The target is a nucleotidyltransferase domain-containing protein from Pseudomonadota: MLTEPLRELLSHFHSIKSAFVYGSVAKGTDTERSDIDLMVVGDNLNLSELYSAAQNAEMRLGRKVSPTFLSPEEWQRKASQKGSFVRKVSTLPKIFLIGSEKDLQAWASKN

The starting binder is an antibody Fv with heavy and light variable domains: VH: QITLKESGPTLVKPTQTLTLTCTFSGFSLSNSQILLSWIRQPPGKALEWLASILSGDVKFYNPSLKSRLTVTKDTSKNQVVLTMTNMDPVDTATYYCARSTSFYIDYWGQGTLVTVSS VL: DIQMTQSPSSLSTSVGDRVTITCRASQDVFDKLAWYQQKPGKAPKLLIYDADILESGVASRFSGSGSGTDFTFTISSLQPEDVATYFCQQGFRLPWTFGQGTKLEIK

The predicted pose of the binder on its target:
């Protein structure tokens, strides 16, 4: 419901390998003032187009969208690093828009 | 070698509009991973992020200053322009342009001090 | 806005001493924390990003640690050229916000 505008907008980006919502929205603890925390993993991401898509979603949803962009290589490298953003997010609830938890685990295990 | 240089007036009167130009070399804003950012530092105070611009003319502004700020780019000249309206003495600061990623700033210009006084 | 609080605000110590500066965020910024050095009259210089990754060309005596809300910056053996103001910056959410700085001097 809250995630459908994001899924629609992101579906046009073939460079995205995985995208998911995390934070208070994924935990079900959000308020109408809460940001929508969005993770996007892919190679050669076009950040300007992705930020534009996020801003379009913000207008449609009336909520701020806070995206974070990583490559699969950055995910892999940081997944084993204690205290990293990736490590912490990997243990949190997620609502997948593109891909699945299996993709994240595959990249993390390649080292 | 990556360089950034700020240019524009060093003295501005209250209520006037400040226009600063950042001229950069050694990188391109067509790279979708790179932002050009403006940051200021009032004398003796913390740095304050003002605005950023990406490829595709995507822009971000500090919400506290958004009504006063405009950032534009001229890719043919490797320039980014910051405009800040209705200047006040509290806006006296060193203004920096900088290259950044989505998370941190890796190259800074030398900065230009702008004094706002009658 | 995420507030960044540094401690101490100033520090005077001797060449060769270990220097520790802390930075606390008002909200979880994960590991999206950078440290900068600013010498008098000069632009800031990036030393550390992602809390503990040393920028290329930066001396190995500089290091960082922490995640979440509490971060530490360390100079293992202070050198004369390290006299500067040091500050942290969170990059997790816009607006990016900076610590007020720690002025480091030599006795």

Numbering runs sequentially along each chain, without an antibody scheme. On one side of the site, the heavy chain meets a target helix bearing Leu47, Ser48 and Tyr51. On the other, the light chain meets target Lys78, Phe85 and Lys88, and also reaches target Asp35 and Asp37. The heavy chain's third binding loop, CDR-H3, lies against a target strand carrying Thr68 and Phe69.

All structures and outcomes here come from comparing computed models, and none has been measured. The starting design is our first lead.

## Mutant 1: heavy 33 and light 31

We begin with heavy Gln33 to Phe and light Asp31 to Trp. The glutamine hydrogen-bonds to the backbone of target Leu45 and touches Leu47, while the aspartate rests against target Phe85. Given these substitutions, the mutant is expected to fall far short of the current lead in binding.

No reliable bound arrangement emerges, so there are no new contacts to read. The bulky rings may not fit, but we cannot tell which is responsible. Neither is kept.

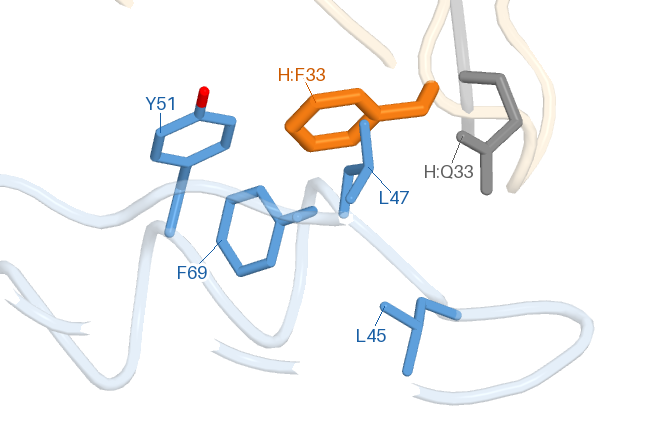
Heavy Gln33 to Phe, overlaid on the earlier design's pose near target Leu45, Leu47, Tyr51 and Phe69, with the old side chain gray, the new one orange and target residues blue. In every panel, a dashed line is a polar contact in that particular model; only those that persist from model to model count as bonds in the text.

## Mutant 2: heavy 103

Heavy Phe103 to Tyr adds a hydroxyl to a CDR-H3 ring that lies against target Thr68. Predicted affinity goes up sharply, and this mutant becomes the current lead.

The tyrosine hydrogen-bonds to the backbone of target Phe69. Elsewhere, heavy Ser32 gains a bond to the backbone of target Leu47, a residue that heavy Leu54 stops touching. The likely explanation is that the hydroxyl satisfies an exposed backbone group on the strand without sacrificing the ring's bulk.

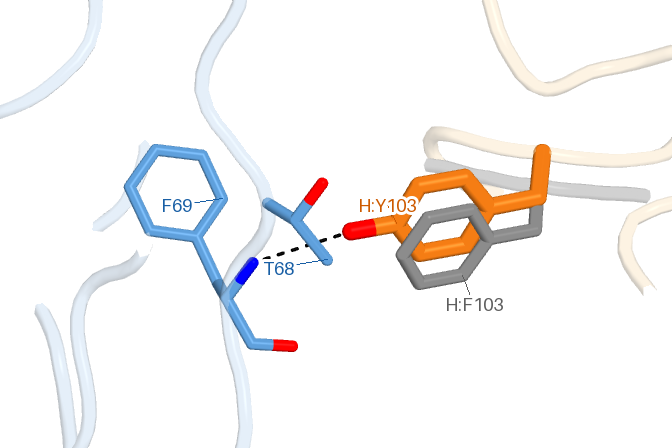
Heavy Phe103 to Tyr beside target Thr68 and Phe69.

## Mutant 3: heavy 102 and light 32

Heavy Ser102 to Pro comes with light Lys32 to Phe. The serine hydrogen-bonds to target Tyr51, and the lysine sits near another positive charge, target Lys78. In this mutant, modelled binding is enhanced, and both substitutions are carried forward.

The proline touches target Leu47, and the phenylalanine nestles against target Thr68 and Phe85, although heavy Ser32 loses its new bond. Trading charge repulsion for nonpolar contact plausibly helps, as might a stiffer CDR-H3. Because the substitutions arrive together, neither can take the credit alone.

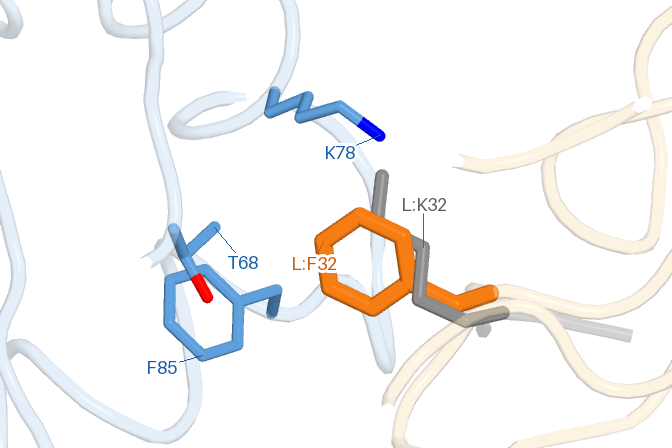
Light Lys32 to Phe among target Thr68, Lys78 and Phe85.

## Mutant 4: heavy 33

Heavy Gln33 to Tyr revisits the CDR-H1 residue that meets target Leu45 and Leu47. Against the current lead, it likely ties on predicted binding, so glutamine stays.

Tyrosine keeps the bond to the target Leu45 backbone and touches both leucines, while heavy Pro102 loses contact with target Leu47. Gains and losses may cancel. Notice that the model can accommodate an aromatic ring here.

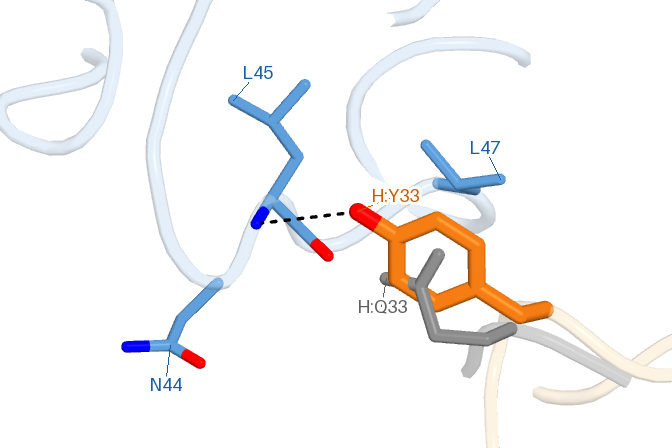
Heavy Gln33 to Tyr near target Asn44, Leu45 and Leu47.

## Mutant 5: light 28

Light Asp28 to Glu lengthens a CDR-L1 side chain that forms a salt bridge with target Lys88. With this substitution, the mutant is expected to equal the current lead in binding, and it is not adopted.

Glutamate makes the same bridge. The flexible lysine can probably meet a negative charge at either length.

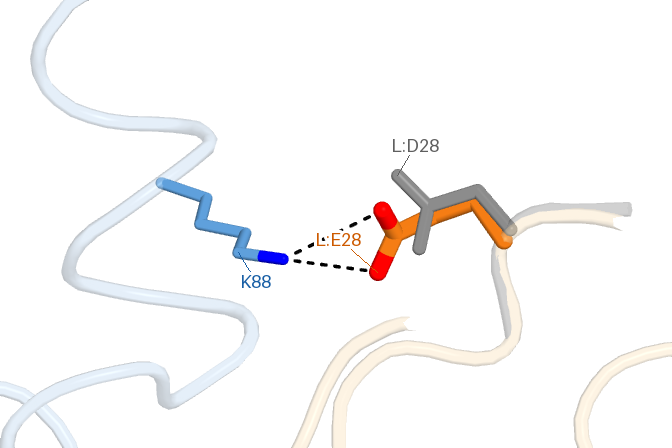
Light Asp28 to Glu beside target Lys88.

## Mutant 6: heavy 32

Heavy Ser32 to Pro alters a CDR-H1 residue resting against target Asn46. Predicted affinity stays about the same, and the lead is unchanged.

Proline preserves that contact, and its backbone hydrogen-bonds to the backbone of target Leu47. Heavy Leu54 gains contact with that leucine as heavy Gln33 loses it, suggesting a reshuffle with little net benefit.

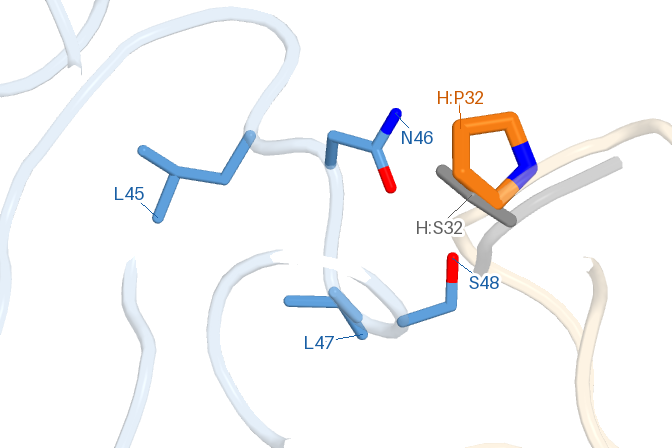
Heavy Ser32 to Pro alongside target Leu45 through Ser48.

## Mutant 7: heavy 102 and light 50

Here heavy Pro102 to Phe is paired with light Asp50 to Glu. The proline touches target Leu47, and the aspartate, in CDR-L2, forms a salt bridge with target Lys78. Against the current lead, the pair likely loses on computed binding and is dropped.

Phenylalanine reaches target Leu47 and Tyr51, while glutamate pairs with target Arg77 instead of Lys78. Either a changed CDR-H3 shape or the redirected bridge could be the cost.

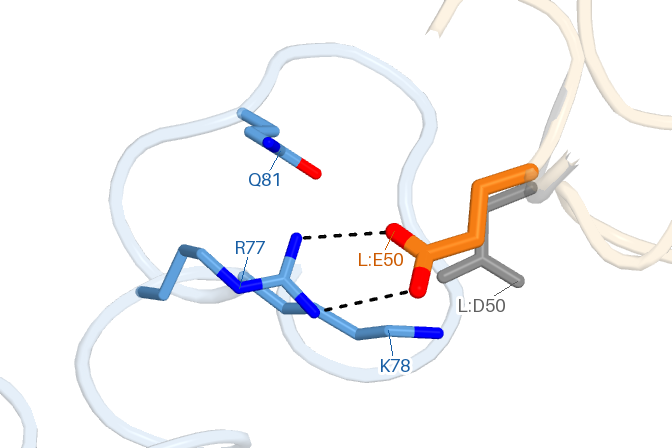
Light Asp50 to Glu near target Arg77, Lys78 and Gln81.

## Mutant 8: heavy 32

Heavy Ser32 to Val puts a branched, nonpolar group where serine touches target Asn46. Given this substitution, binding is expected to match the current lead, so serine remains.

Like proline, valine keeps the contact and makes a backbone hydrogen bond with target Leu47. Light Asp52 gains a bond to target Gln81, but heavy Ser55 loses its bond to target Ser48, perhaps evening things out.

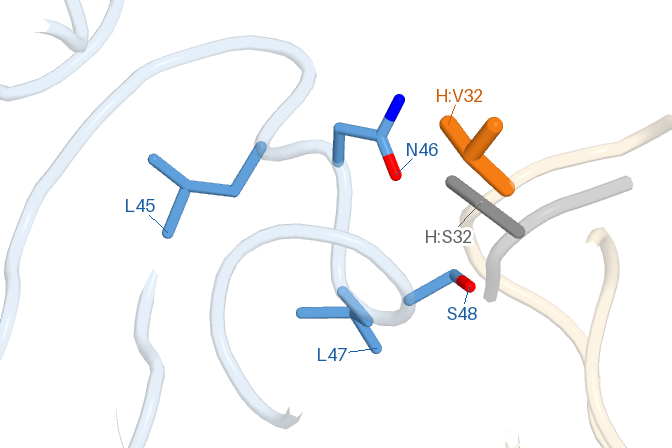
Heavy Ser32 to Val alongside target Leu45 through Ser48.

## Mutant 9: heavy 103 and light 93

Next come heavy Tyr103 to Val and light Arg93 to Asn. The tyrosine bonds to the target Phe69 backbone, while the CDR-L3 arginine forms a salt bridge with target Asp37 and touches Ser66. Predicted affinity goes down steeply, and neither substitution is kept.

Valine finds no stable contact, and asparagine only grazes target Asp35 and Ser66. Both side chains are probably too short, and asparagine also lacks the charge that suits this acidic patch. Their separate costs are unknown.

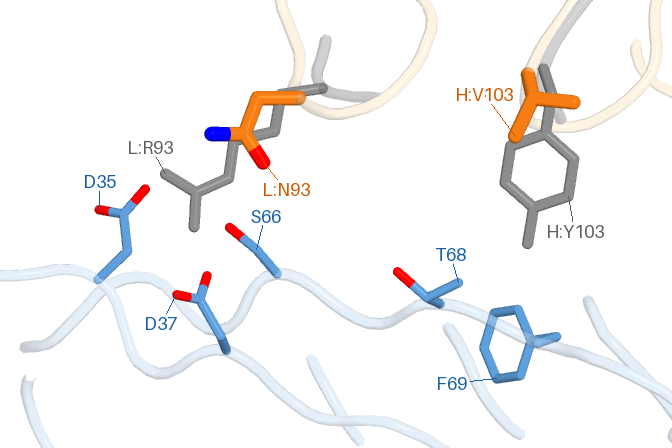
Light Arg93 to Asn and heavy Tyr103 to Val with target Asp35, Asp37, Ser66, Thr68 and Phe69.

## Mutant 10: light 32

Light Phe32 to Tyr adds a hydroxyl to the ring lying against target Thr68 and Phe85. In this mutant, modelled binding is preserved, and the lead keeps phenylalanine.

Tyrosine touches the same residues. Unlike the hydroxyl at heavy 103, this one finds no hydrogen-bond partner on the target, so the ring probably does the work.

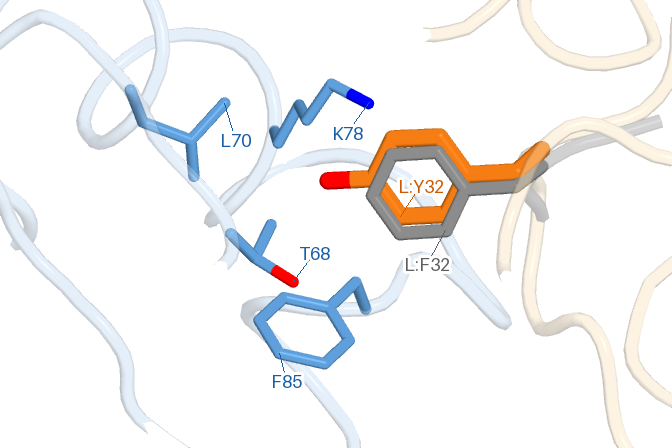
Light Phe32 to Tyr among target Thr68, Leu70, Lys78 and Phe85.

## Mutant 11: heavy 32 and light 50

Heavy Ser32 to Asn accompanies light Asp50 to Ala. The serine touches target Asn46, and the aspartate pairs with target Lys78. The prediction is a likely tie with the current lead on binding, and neither is adopted.

Asparagine retains serine's contact and bonds to the target Leu47 backbone, whereas alanine makes no lasting contact. The salt bridge may be dispensable, although the asparagine could be masking its loss.

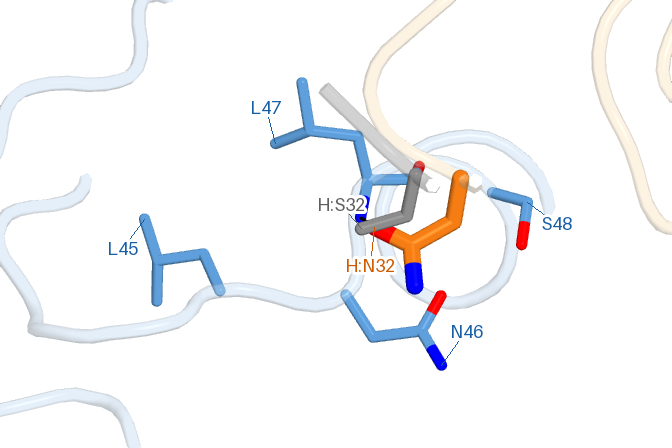
Heavy Ser32 to Asn alongside target Leu45 through Ser48.

## Mutant 12: heavy 54 and 55

Heavy Leu54 to Ile and heavy Ser55 to Thr change neighbours in CDR-H2. The leucine touches target Ser48 and Tyr51, and the serine hydrogen-bonds to target Ser48. Given both substitutions, the mutant is expected to bind about as well as the current lead, which stands.

Isoleucine keeps leucine's contacts and adds target Leu47, while threonine bonds to target Ser48 through its own backbone. Similar chemistry apparently does a similar job.

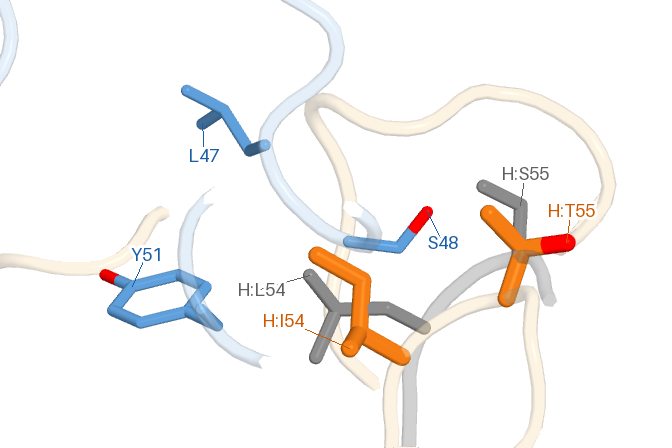
Heavy Leu54 to Ile and heavy Ser55 to Thr beside target Leu47, Ser48 and Tyr51.

## Mutant 13: heavy 102

Heavy Pro102 to Trp swaps the compact ring touching target Leu47 for the largest side chain. Predicted affinity falls, so proline stays.

Tryptophan meets target Tyr51 and Phe69 instead, and heavy Leu54 loses contact with that tyrosine. Together with mutant 7, this suggests that the position disfavors bulk, benefits from proline's rigidity, or both.

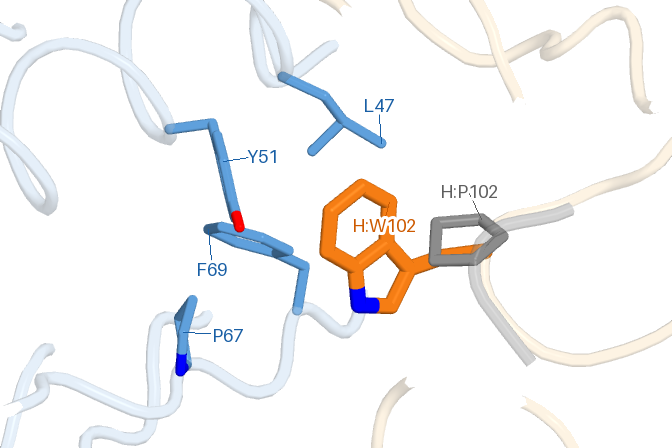
Heavy Pro102 to Trp among target Leu47, Tyr51, Pro67 and Phe69.

## Mutant 14: heavy 60

Heavy Phe60 to Ser removes a CDR-H2 ring that leans on target Tyr51. In this mutant, computed binding is diminished, and the substitution is set aside.

Serine merely brushes target Gln55. Small and polar, it probably leaves part of the tyrosine's nonpolar surface uncovered.

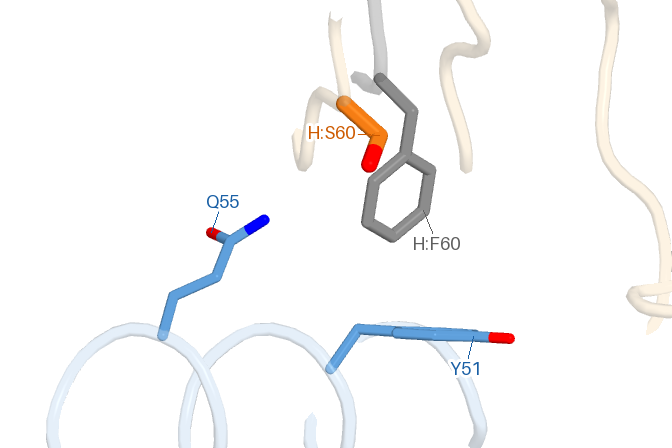
Heavy Phe60 to Ser near target Tyr51 and Gln55.

## Mutant 15: heavy 60

Heavy Phe60 to Leu replaces that same ring against target Tyr51 with a branched aliphatic group. Against the current lead, it likely wins on predicted binding, and it is carried forward.

Leucine still touches target Tyr51, so the contacts alone do not explain the gain. Given the serine result, a reasonable inference is that this spot needs a hydrophobic group and that leucine's shape fits more comfortably.

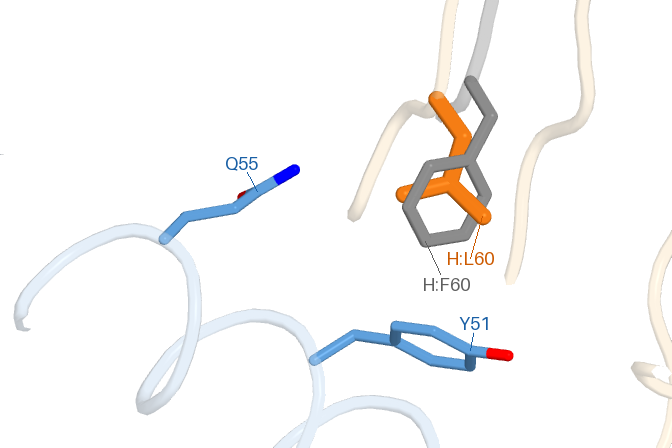
Heavy Phe60 to Leu near target Tyr51 and Gln55.

## Mutant 16: heavy 32

Heavy Ser32 to Val, at the contact with target Asn46, is now tried with heavy Leu60 in place. Given this substitution, binding is expected to equal the current lead, and serine is retained.

Valine again touches target Asn46 and bonds backbone to backbone with target Leu47. Heavy Gln33 loses contact with that leucine, and heavy Ser55 loses its bond to target Ser48, which may offset any gain.

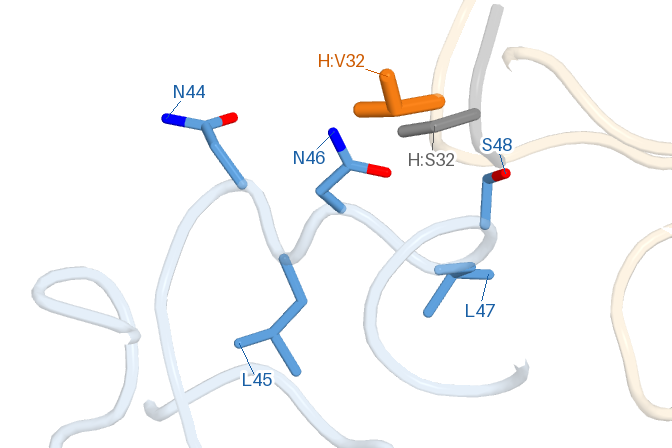
Heavy Ser32 to Val alongside target Asn44 through Ser48.

## What this target wants

The best design overall comes from mutant 15: VH: QITLKESGPTLVKPTQTLTLTCTFSGFSLSNSQILLSWIRQPPGKALEWLASILSGDVKLYNPSLKSRLTVTKDTSKNQVVLTMTNMDPVDTATYYCARSTPYYIDYWGQGTLVTVSS VL: DIQMTQSPSSLSTSVGDRVTITCRASQDVFDFLAWYQQKPGKAPKLLIYDADILESGVASRFSGSGSGTDFTFTISSLQPEDVATYFCQQGFRLPWTFGQGTKLEIK

It carries heavy Phe60 to Leu, heavy Ser102 to Pro, heavy Phe103 to Tyr and light Lys32 to Phe. Its interface is confidently modelled, and its predicted binding is far better than that of the starting design.

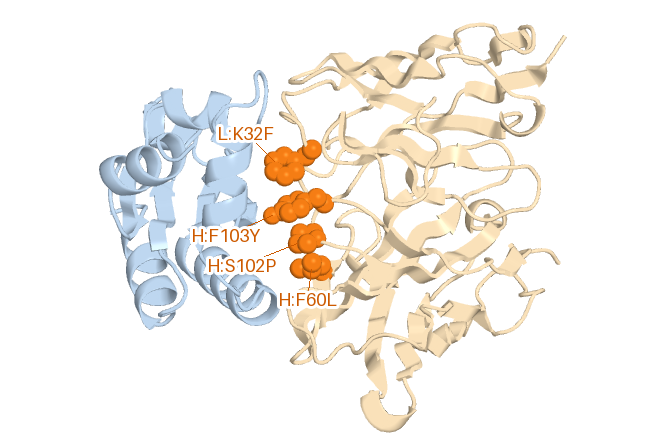
The final complex, with the target pale blue, the binder pale orange and the side chains that differ from the start as orange spheres.

The predictions favor tyrosine at heavy 103, bonding to the target Phe69 backbone, which is the largest gain traced to one substitution. Along the target helix, they favor a medium hydrophobic residue at heavy 60 and compact proline at heavy 102, covering target Tyr51 and Leu47. The better-ranked designs also place an aromatic ring at light 32 against target Thr68 and Phe85, and keep light Arg93 facing target Asp35 and Asp37, though neither benefit is isolated.

Light Phe30 and light Phe92 also surround target Phe85, but are never varied. Either acid serves at light 28 opposite target Lys88, heavy 32 tolerates every replacement tried, and heavy 54 and 55 accept conservative changes.

The predictions argue against serine at heavy 60, large aromatics at heavy 102, shortening heavy 103 and light 93 together, and combining heavy Phe33 with light Trp31. A positive charge at light 32, beside target Lys78, is probably also best avoided.